# A nanobody against dihydrodipicolinate reductase, step by step

The target is a protein from Pseudomonadota annotated as dihydrodipicolinate reductase, possibly just one domain of it. The binder is a nanobody, a single antibody domain with three binding loops, CDR1 to CDR3.

Target sequence: MRRIALAAMMMPAMAFAESWLPLTGDEVRSALEARTLIYDNGARQEFLPSGRTLYSAGEDSWGYWRVEGDRYCSTWPPSDLWACYALERSGDKLRFVGASGDVIQGVYAE

Starting nanobody: QVQLVESGGGLVQPGGSLRLSCAASGFSVGTSIMTWVRQAPGKGPEWIATIDPFGATYYADSTKGRFTISRDNAKNTLYLQMTSLKPEDTALYYCARVLAGEDSEEPYEYRGPGTQVTVSS

Folding the sequences together gives this model.
Amino acid sequence: MRRIALAAMMMPAMAFAESWLPLTGDEVRSALEARTLIYDNGARQEFLPSGRTLYSAGEDSWGYWRVEGDRYCSTWPPSDLWACYALERSGDKLRFVGASGDVIQGVYAE
Amino acid sequence: QVQLVESGGGLVQPGGSLRLSCAASGFSVGTSIMTWVRQAPGKGPEWIATIDPFGATYYADSTKGRFTISRDNAKNTLYLQMTSLKPEDTALYYCARVLAGEDSEEPYEYRGPGTQVTVSS
Repeated sequence: MRRIALAAMMMPAMAFAESWLPLTGDEVRSALEARTLIYDNGARQEFLPSGRTLYSAGEDSWGYWRVEGDRYCSTWPPSDLWACYALERSGDKLRFVGASGDVIQGVYAE
Repeated sequence: QVQLVESGGGLVQPGGSLRLSCAASGFSVGTSIMTWVRQAPGKGPEWIATIDPFGATYYADSTKGRFTISRDNAKNTLYLQMTSLKPEDTALYYCARVLAGEDSEEPYEYRGPGTQVTVSS
């Protein structure tokens, strides 16, 4: 009596990279306006509807923010130059992607 | 206690290069808005460059293309790489943390003695 053993082929589970979806201009505004983020570096940032923004990392720094096309832009007095970032979302996470590919990531504080 | 110590200045010929360092303690450079400012004798402070926590860099027109601001977060140190130096770059150079209040008139926190750069033929 021959038993045929079916060997189950165990394929290794493929690790899937996190899926990050870019936000459009209306989505960028909705993601930030009247919201507070806590960044992975421990800093906080509040985005006021007035176009003011408060960055807090032990001490407070006020700047300005706006949406240009599909990008978030900010400036930090006394500089009047603006830097702009693409915003991307993955679940409850939000990340800012700079022109050189530099990334800062955060979650909402509530 | 917040401290900033600038170094790397010196005497250099026109066209030369220097790298300034700013060692910080009592706070994290990588989470701060950091800037370089210079002051020539008999003149007011002049903004040079800023780096924000997101890695964006901003340069004054007078130094754009010649100077590069950077940081090393592991060493908690800010840098200014200067190239193509000119006599008009002669000044005392300071690093500072940007702490602009909502209506603040004094946005920079200077804590160090500065480092002298002298460009002379």

The site spans strands and loops of the target. The strands supply aromatic residues such as Tyr39, Tyr55, Trp62, Tyr85 and Phe96, while the loops add Glu59, Trp76, Pro77, Pro78 and Leu81. Numbering runs sequentially along each chain, without an antibody scheme.

Every structure and outcome here comes from computation, not measurement. Each step edits the best design so far and is compared with it.

## 1. Gly30Arg, Phe54Gln and Val98Leu

In the binder, Gly30 of CDR1 has no steady contact, Phe54 of CDR2 rests against target Tyr39, Tyr85, Phe96 and Ile104, and Val98 of CDR3 makes a backbone hydrogen bond to target Ser61. The predicted call on these edits is greatly reduced binding.

The variant cannot be placed reliably on the target. Polar glutamine probably suits that hydrophobic patch poorly, though the other edits may contribute.

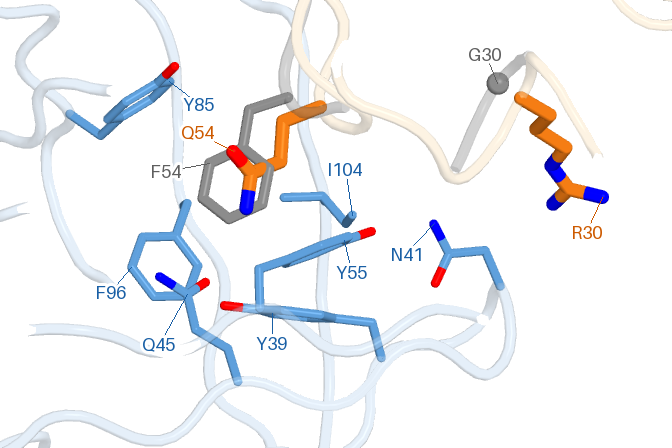
Phe54Gln and Gly30Arg, with old side chains gray, new ones orange and target residues blue, including Tyr39, Asn41 and Phe96. Throughout, dashed lines are the polar contacts of just the one model drawn; some don't hold up in repeat predictions, and the text doesn't count them.

## 2. Asp52Glu, Phe54Leu and Ala100Gly

Leucine replaces the Phe54 ring. Asp52 in CDR2 hydrogen-bonds to target Tyr85, and Ala100 in CDR3 pairs backbone to backbone with target Trp62. Once these edits are made, the binder is expected to grip more loosely than the best design so far.

No dependable pose emerges. Leucine may fill the patch less well than a ring, and glycine may loosen CDR3.

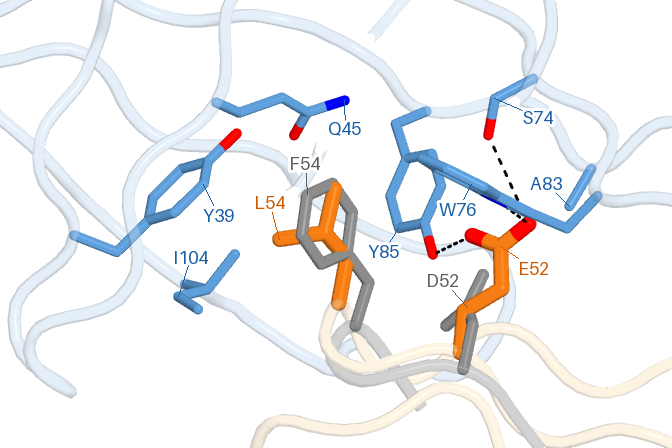
Phe54Leu and Asp52Glu near target Tyr39, Trp76 and Tyr85.

## 3. Phe54Ala

This edit cuts the ring lying against target Tyr39, Tyr85, Phe96 and Ile104 back to a methyl group. The computed binding verdict is much worsened.

The binding position becomes uncertain. Because the edit stands alone, it points to Phe54 as an anchor, probably through burial of nonpolar surface.

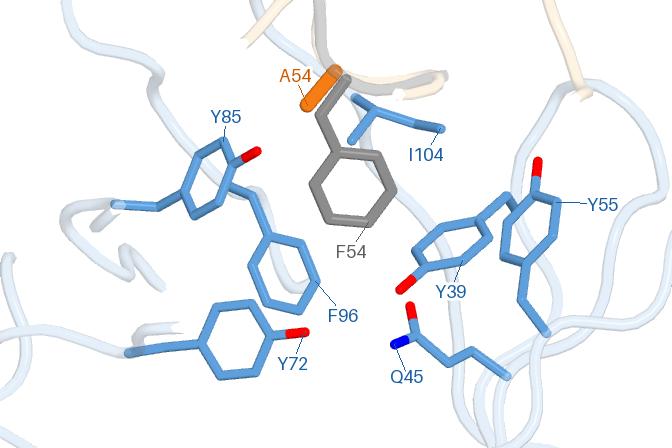
Phe54Ala among target Tyr39, Tyr85, Phe96 and Ile104.

## 4. Glu102Ile

Glu102 in CDR3 lies against target Trp62 and makes a backbone hydrogen bond to target Arg52. Against the target, Glu102Ile makes for a worse predicted binder.

The new contacts are unresolved. Losing a negative charge near the arginine may matter, as may isoleucine's branching close to the backbone.

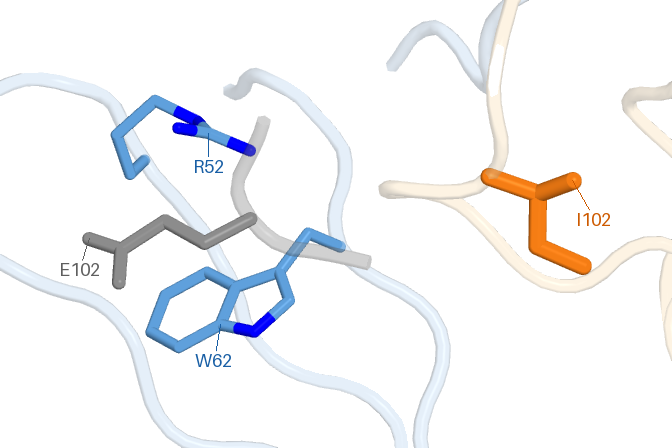
Glu102Ile, overlaid on the earlier pose, beside target Arg52 and Trp62.

## 5. Ala100Lys

Ala100, the backbone partner of target Trp62, receives a long, positively charged side chain. The thing to know about Ala100Lys is that it weakens the modelled interaction.

There is no trustworthy pose to inspect. Lysine can make the same backbone bond, so the cost may lie in bringing charge beside a largely nonpolar surface.

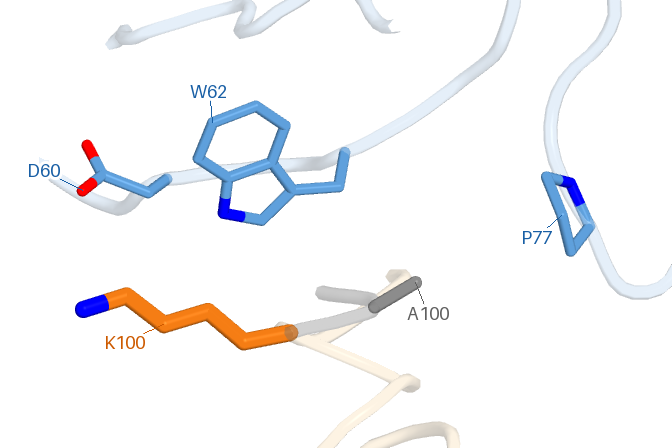
Ala100Lys near target Asp60, Trp62 and Pro77.

## 6. Gly30Tyr, Phe54Tyr and Leu99Asp

Gly30, which lacks a steady partner, gains a ring, and Phe54 gains a hydroxyl in the aromatic patch. Leu99 of CDR3, which leans on target Glu59, turns acidic. In the prediction, the combination appears detrimental to binding.

Its placement is uncertain. Repulsion between the new aspartate and target Glu59 is one plausible cause.

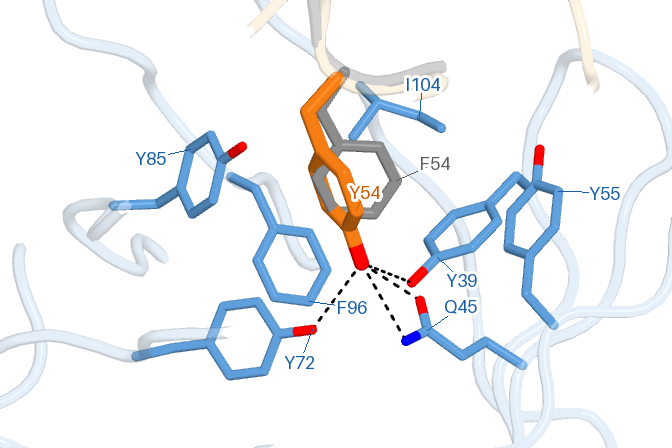
Phe54Tyr with target Tyr39, Gln45, Tyr72 and Phe96.

## 7. Pro53Ser, Phe54Tyr and Ala100Val

Pro53 in CDR2 touches target Tyr55, Phe54 occupies the aromatic patch, and Ala100 bonds to target Trp62. Here the predicted call is sharply reduced binding.

No clear arrangement results. Serine removes proline's backbone constraint, which might unsettle the neighbouring ring just as it has a hydroxyl to accommodate.

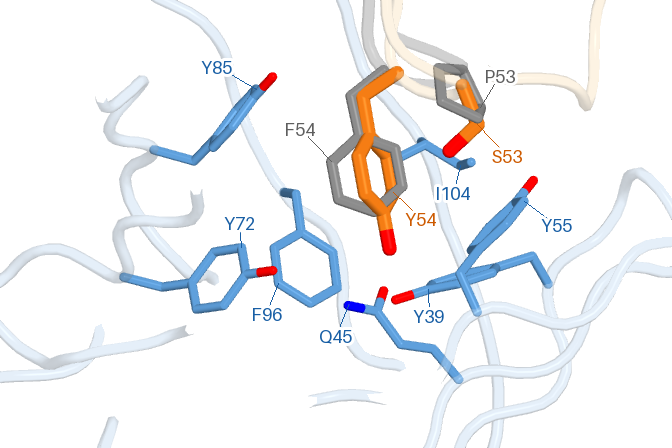
Phe54Tyr and Pro53Ser, overlaid on the earlier pose, near target Tyr39, Tyr55 and Tyr85.

## 8. Asp52Glu and Ala100Arg

Both edits lengthen residues that hydrogen-bond to the target, Asp52 to its Tyr85 and Ala100 to its Trp62. Once they are made, the binder is predicted to hold far more loosely than the best design so far.

The contacts cannot be read with confidence. Arginine echoes the lysine of step 5, suggesting that position 100 tolerates positive charge poorly, although Asp52Glu may share the cost.

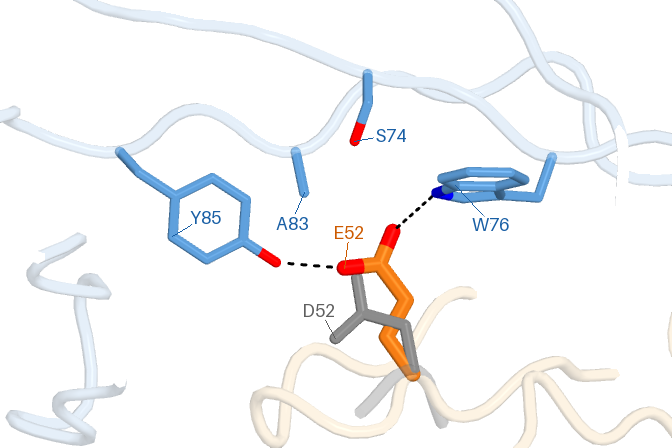
Asp52Glu beside target Ser74, Trp76, Ala83 and Tyr85.

## 9. Phe54Asn and Gly55Asn

Asparagine replaces both Phe54 in the aromatic patch and its CDR2 neighbour Gly55, which only grazes target Asp102. The modelled binding verdict is severely worsened.

The pose is undetermined. Losing the ring could be explanation enough, judging by step 3, so little can be concluded about Gly55.

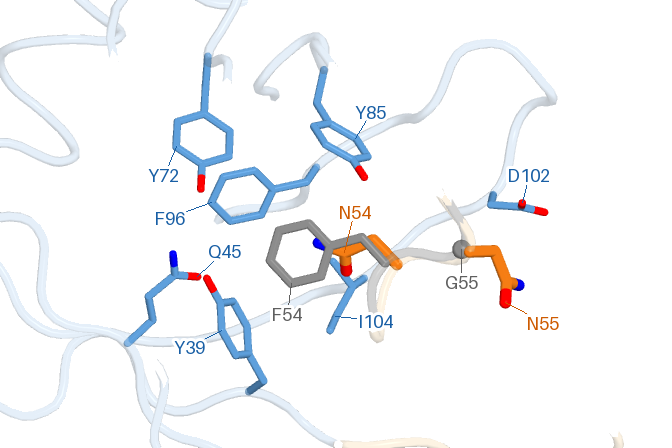
Phe54Asn and Gly55Asn, overlaid on the earlier pose, near target Tyr85, Phe96 and Asp102.

## 10. Ala56Leu and Val98Thr

Ala56 in CDR2 brushes target Ala83 and Tyr85, while Val98 has its backbone bond to target Ser61. Against the target, this pair is computed to make a worse binder.

No reliable structure shows why. Leucine may crowd the interface, or threonine's polarity may disturb CDR3.

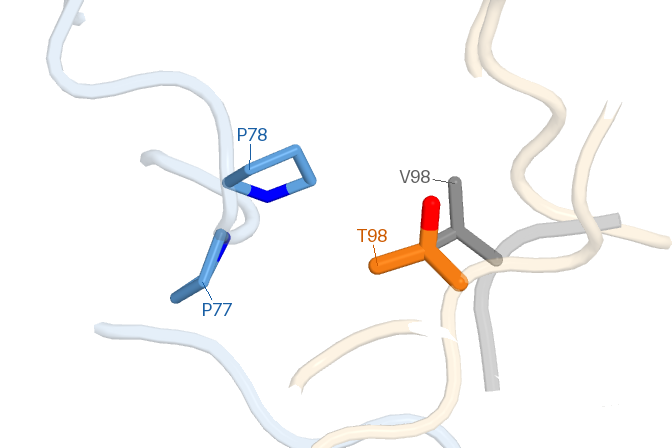
Val98Thr beside target Pro77 and Pro78.

## 11. Phe54Tyr, Leu99His and Ala100Trp

The old residues meet the target's aromatic patch, Glu59 and Trp62, respectively. The thing to know about this set is that it weakens the predicted interaction.

With three new aromatic side chains and no settled pose, the cause remains open.

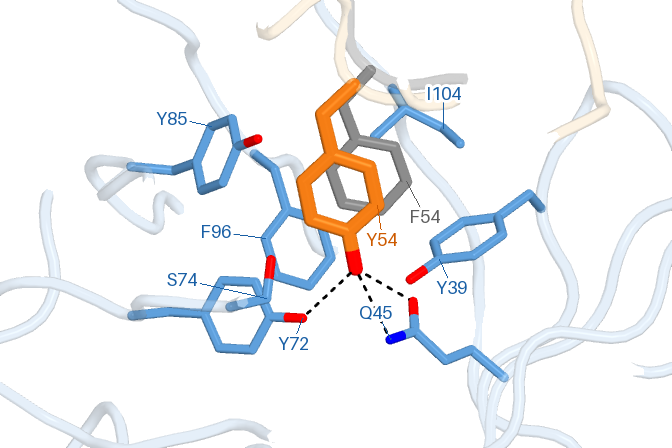
Phe54Tyr among target Tyr39, Gln45, Tyr72 and Tyr85.

## 12. Ile33Leu, Tyr58His and Ala100Leu

Ile33 in CDR1 presses on target Trp76, Tyr58 in CDR2 covers target Leu81, Trp82 and Ala83, and Ala100 pairs with target Trp62. Together the edits appear detrimental to computed binding.

The variant has no convincing placement. Shifting the branch point at position 33 might spoil the fit against the tryptophan. The starting nanobody remains the best design so far.

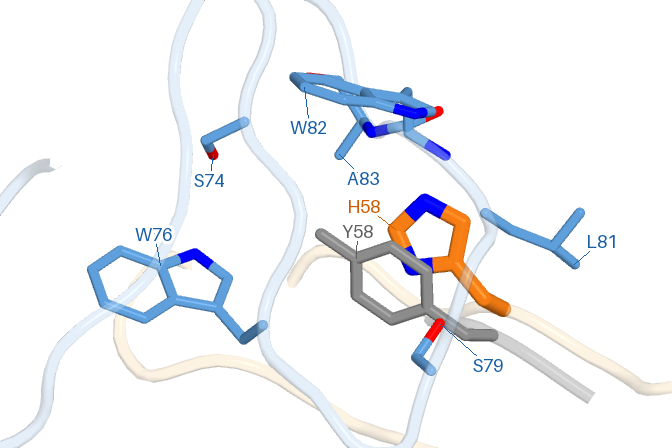
Tyr58His near target Leu81, Trp82 and Ala83.

## 13. Tyr58His

Now only the ring over target Leu81, Trp82 and Ala83 changes. The predicted call is enhanced binding, and the edit is carried forward.

Histidine keeps the same partners, and binder Asp52 now touches target Trp76. The binder loses backbone bonds from Thr31 to target Tyr55 and from Val98 to target Ser61, along with framework Trp47's contact with target Ser79. These contacts do not readily explain the gain, but the result suggests that the trouble in step 12 involves the accompanying edits.

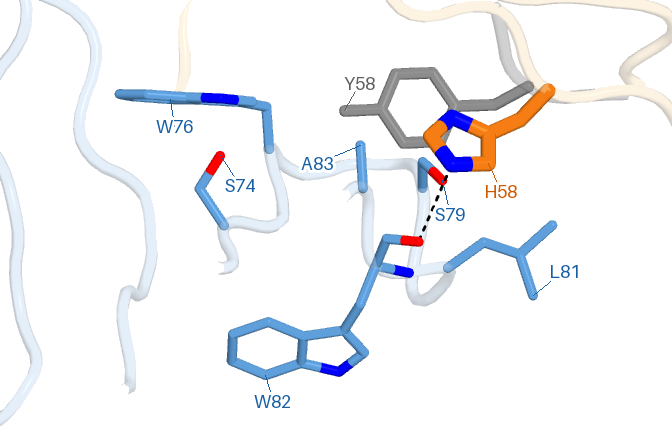
Tyr58His with target Trp76, Leu81, Trp82 and Ala83.

## 14. Ile33Leu, Pro53Leu and Ala100Gly

Ile33 meets target Trp76 and Pro53 meets target Tyr55. Ala100 now touches target Pro77 and makes backbone bonds to target Ser61 and Trp62. Once edited, the binder is expected to grip much more loosely than the best design so far.

No firm pose is found. Ile33Leu and Ala100Gly each recur from unfavorable combinations, which casts suspicion on altered packing and a floppier CDR3 without isolating either.

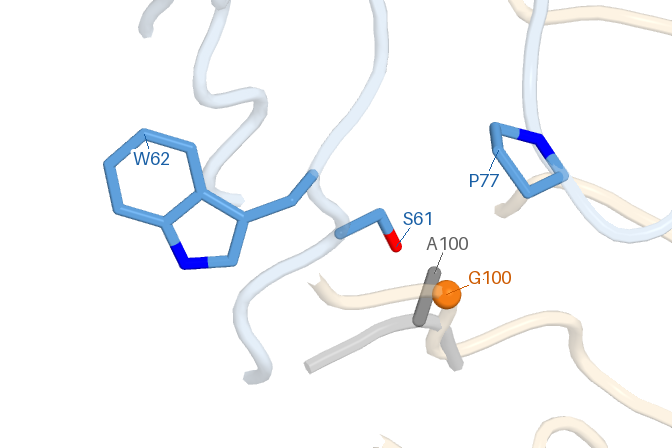
Ala100Gly beside target Ser61, Trp62 and Pro77.

## 15. Asp52Glu, Pro53Phe and Leu99Tyr

The old residues rest against target Trp76, Tyr55 and Glu59, respectively, and each is enlarged. The predicted binding verdict is greatly improved, and all three edits are kept.

Binder Phe53 reaches target Ser61 and Trp76 as well as Tyr55, and binder Tyr99 both touches and hydrogen-bonds to target Glu59. Glu52 makes only glancing contacts, and His58 loses target Ala83. The new rings probably fill space that was left open, though no edit can be credited alone.

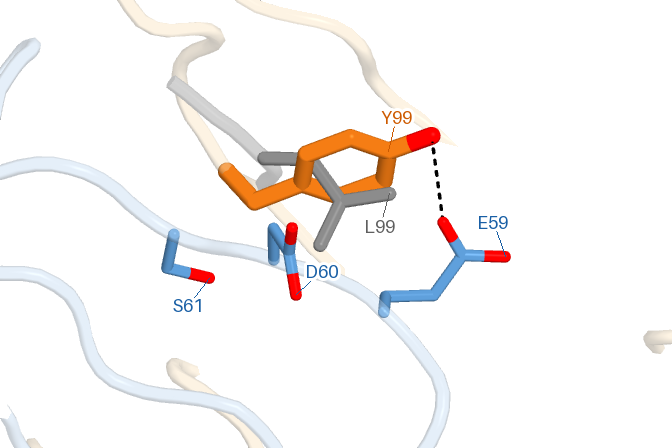
Leu99Tyr with target Glu59, Asp60 and Ser61.

## 16. Ala100Trp

The largest side chain replaces Ala100, whose backbone bonds to target Trp62. Against the target, Ala100Trp makes for an essentially unchanged binder in the prediction, and it is not kept.

Tryptophan retains that bond, adds a backbone bond to target Ser61 and lies against target Pro77 and Pro78. Bulk seems to be tolerated here, but extra contacts need not bring a gain.

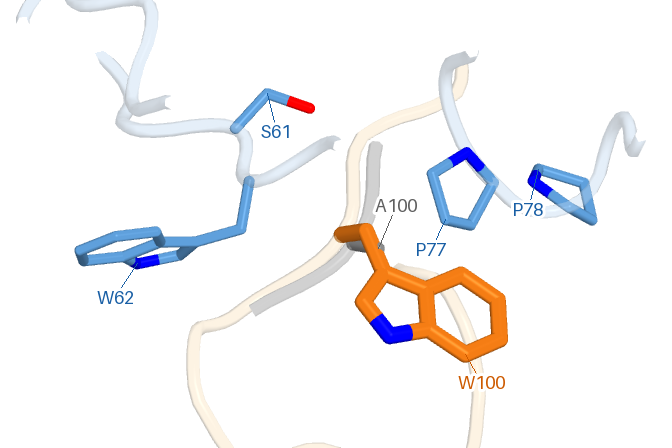
Ala100Trp with target Ser61, Trp62, Pro77 and Pro78.

## 17. Ala100Leu and Ser104Glu

Ala100 still pairs with target Trp62, while Ser104 in CDR3 has no lasting contact. The thing to know about these edits is that they strengthen the modelled interaction, and both are carried forward.

Leu100 keeps the backbone bond and adds nonpolar contact with target Pro77. Glu104 finds no steady partner, but could act through charge or loop shape, so the credit cannot be divided. Ala100Leu also features in step 12, a reminder that a combination says little about each member.

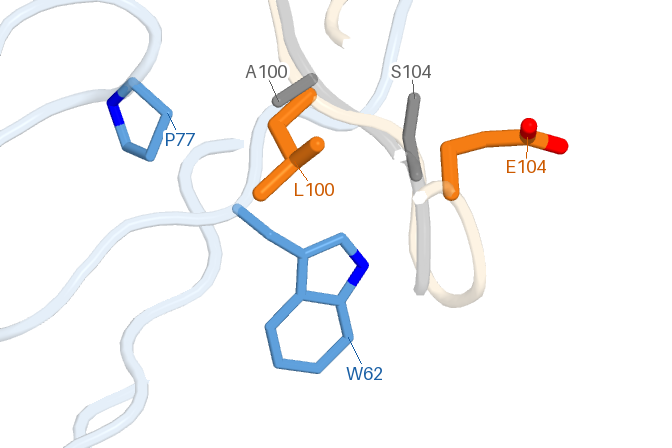
Ala100Leu and Ser104Glu, shown with target Trp62 and Pro77.

## 18. Phe53Pro, Tyr99Pro and Glu102Arg

Phe53 spans target Tyr55, Ser61 and Trp76. Tyr99 bonds to target Glu59 and touches its Ser61, and Glu102 lies on target Trp62. These edits appear highly detrimental to predicted binding and are dropped.

The pose shifts. Pro53 keeps only target Tyr55, Pro99 merely skims the surface, and binder Phe54 loses target Tyr85 and Phe96. Arg102 makes a backbone bond to target Arg52 but brings like charges together. Lost packing and repulsion probably outweigh the contacts gained by binder Thr31 and Trp47.

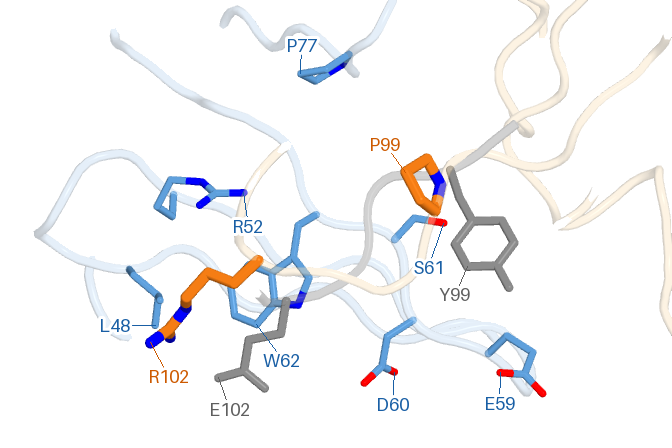
Tyr99Pro and Glu102Arg near target Arg52, Glu59 and Trp62.

## 19. Ile33Thr, Phe54Tyr and Gly101Glu

Ile33 rests on target Trp76, Phe54 fills the aromatic patch, and Gly101 in CDR3 lightly brushes target Trp62. The predicted call is greatly reduced binding, so none is kept.

Tyr54 stays in the patch and hydrogen-bonds to target Tyr39, Gln45 and Tyr72, while Glu101 remains peripheral. However, Thr33 has no steady contact, Phe53 loses target Ser61, and Tyr99 loses its bond to target Glu59. The new bonds may fail to repay these losses and the cost of stripping water from a hydroxyl.

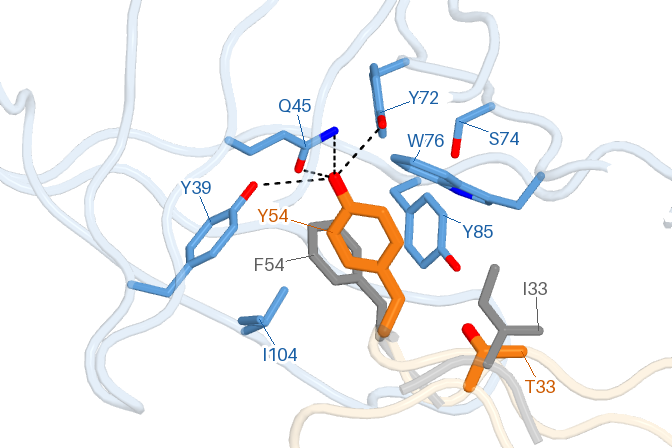
Phe54Tyr and Ile33Thr with target Tyr39, Gln45, Tyr72 and Trp76.

## What this target wants from a binder

The best design overall comes from step 17 and is predicted to bind far better than the start, with a confidently modelled interface. It carries Asp52Glu, Pro53Phe, Tyr58His, Leu99Tyr, Ala100Leu and Ser104Glu.

Final nanobody: QVQLVESGGGLVQPGGSLRLSCAASGFSVGTSIMTWVRQAPGKGPEWIATIEFFGATHYADSTKGRFTISRDNAKNTLYLQMTSLKPEDTALYYCARVYLGEDEEEPYEYRGPGTQVTVSS

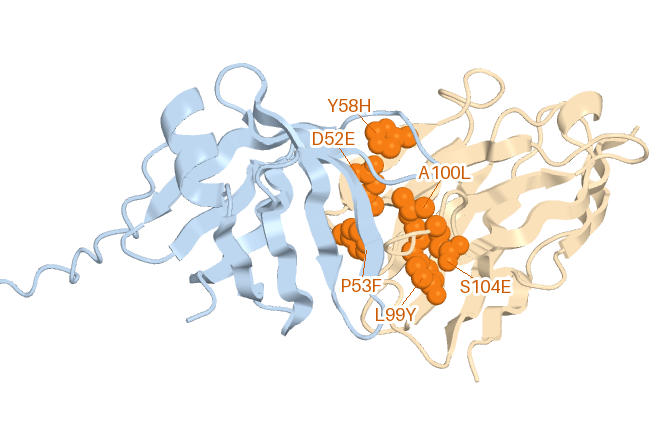
The final complex, with the target pale blue, the binder pale orange and side chains that differ from the start as orange spheres.

The predictions favor an aromatic core in CDR2. Binder Phe54 sits against target Tyr39, Tyr85, Phe96 and Ile104, and binder Phe53 bridges target Tyr55, Ser61 and Trp76. Around them, Ile33 and Glu52 meet target Trp76, and histidine is preferred to tyrosine at position 58, beside target Leu81.

In CDR3, they favor a design with Tyr99 donating a hydrogen bond to target Glu59, an uncharged residue such as Leu100 pairing with the backbone of target Trp62 and touching its Pro77, and glutamate retained at position 102.

The clearest things to avoid, each tested alone, are removing the ring at position 54, putting lysine at 100 and putting isoleucine at 102. Combinations also argue, less directly, against tyrosine at 54, replacing Ile33, aspartate or proline at 99, and arginine at 100 or 102.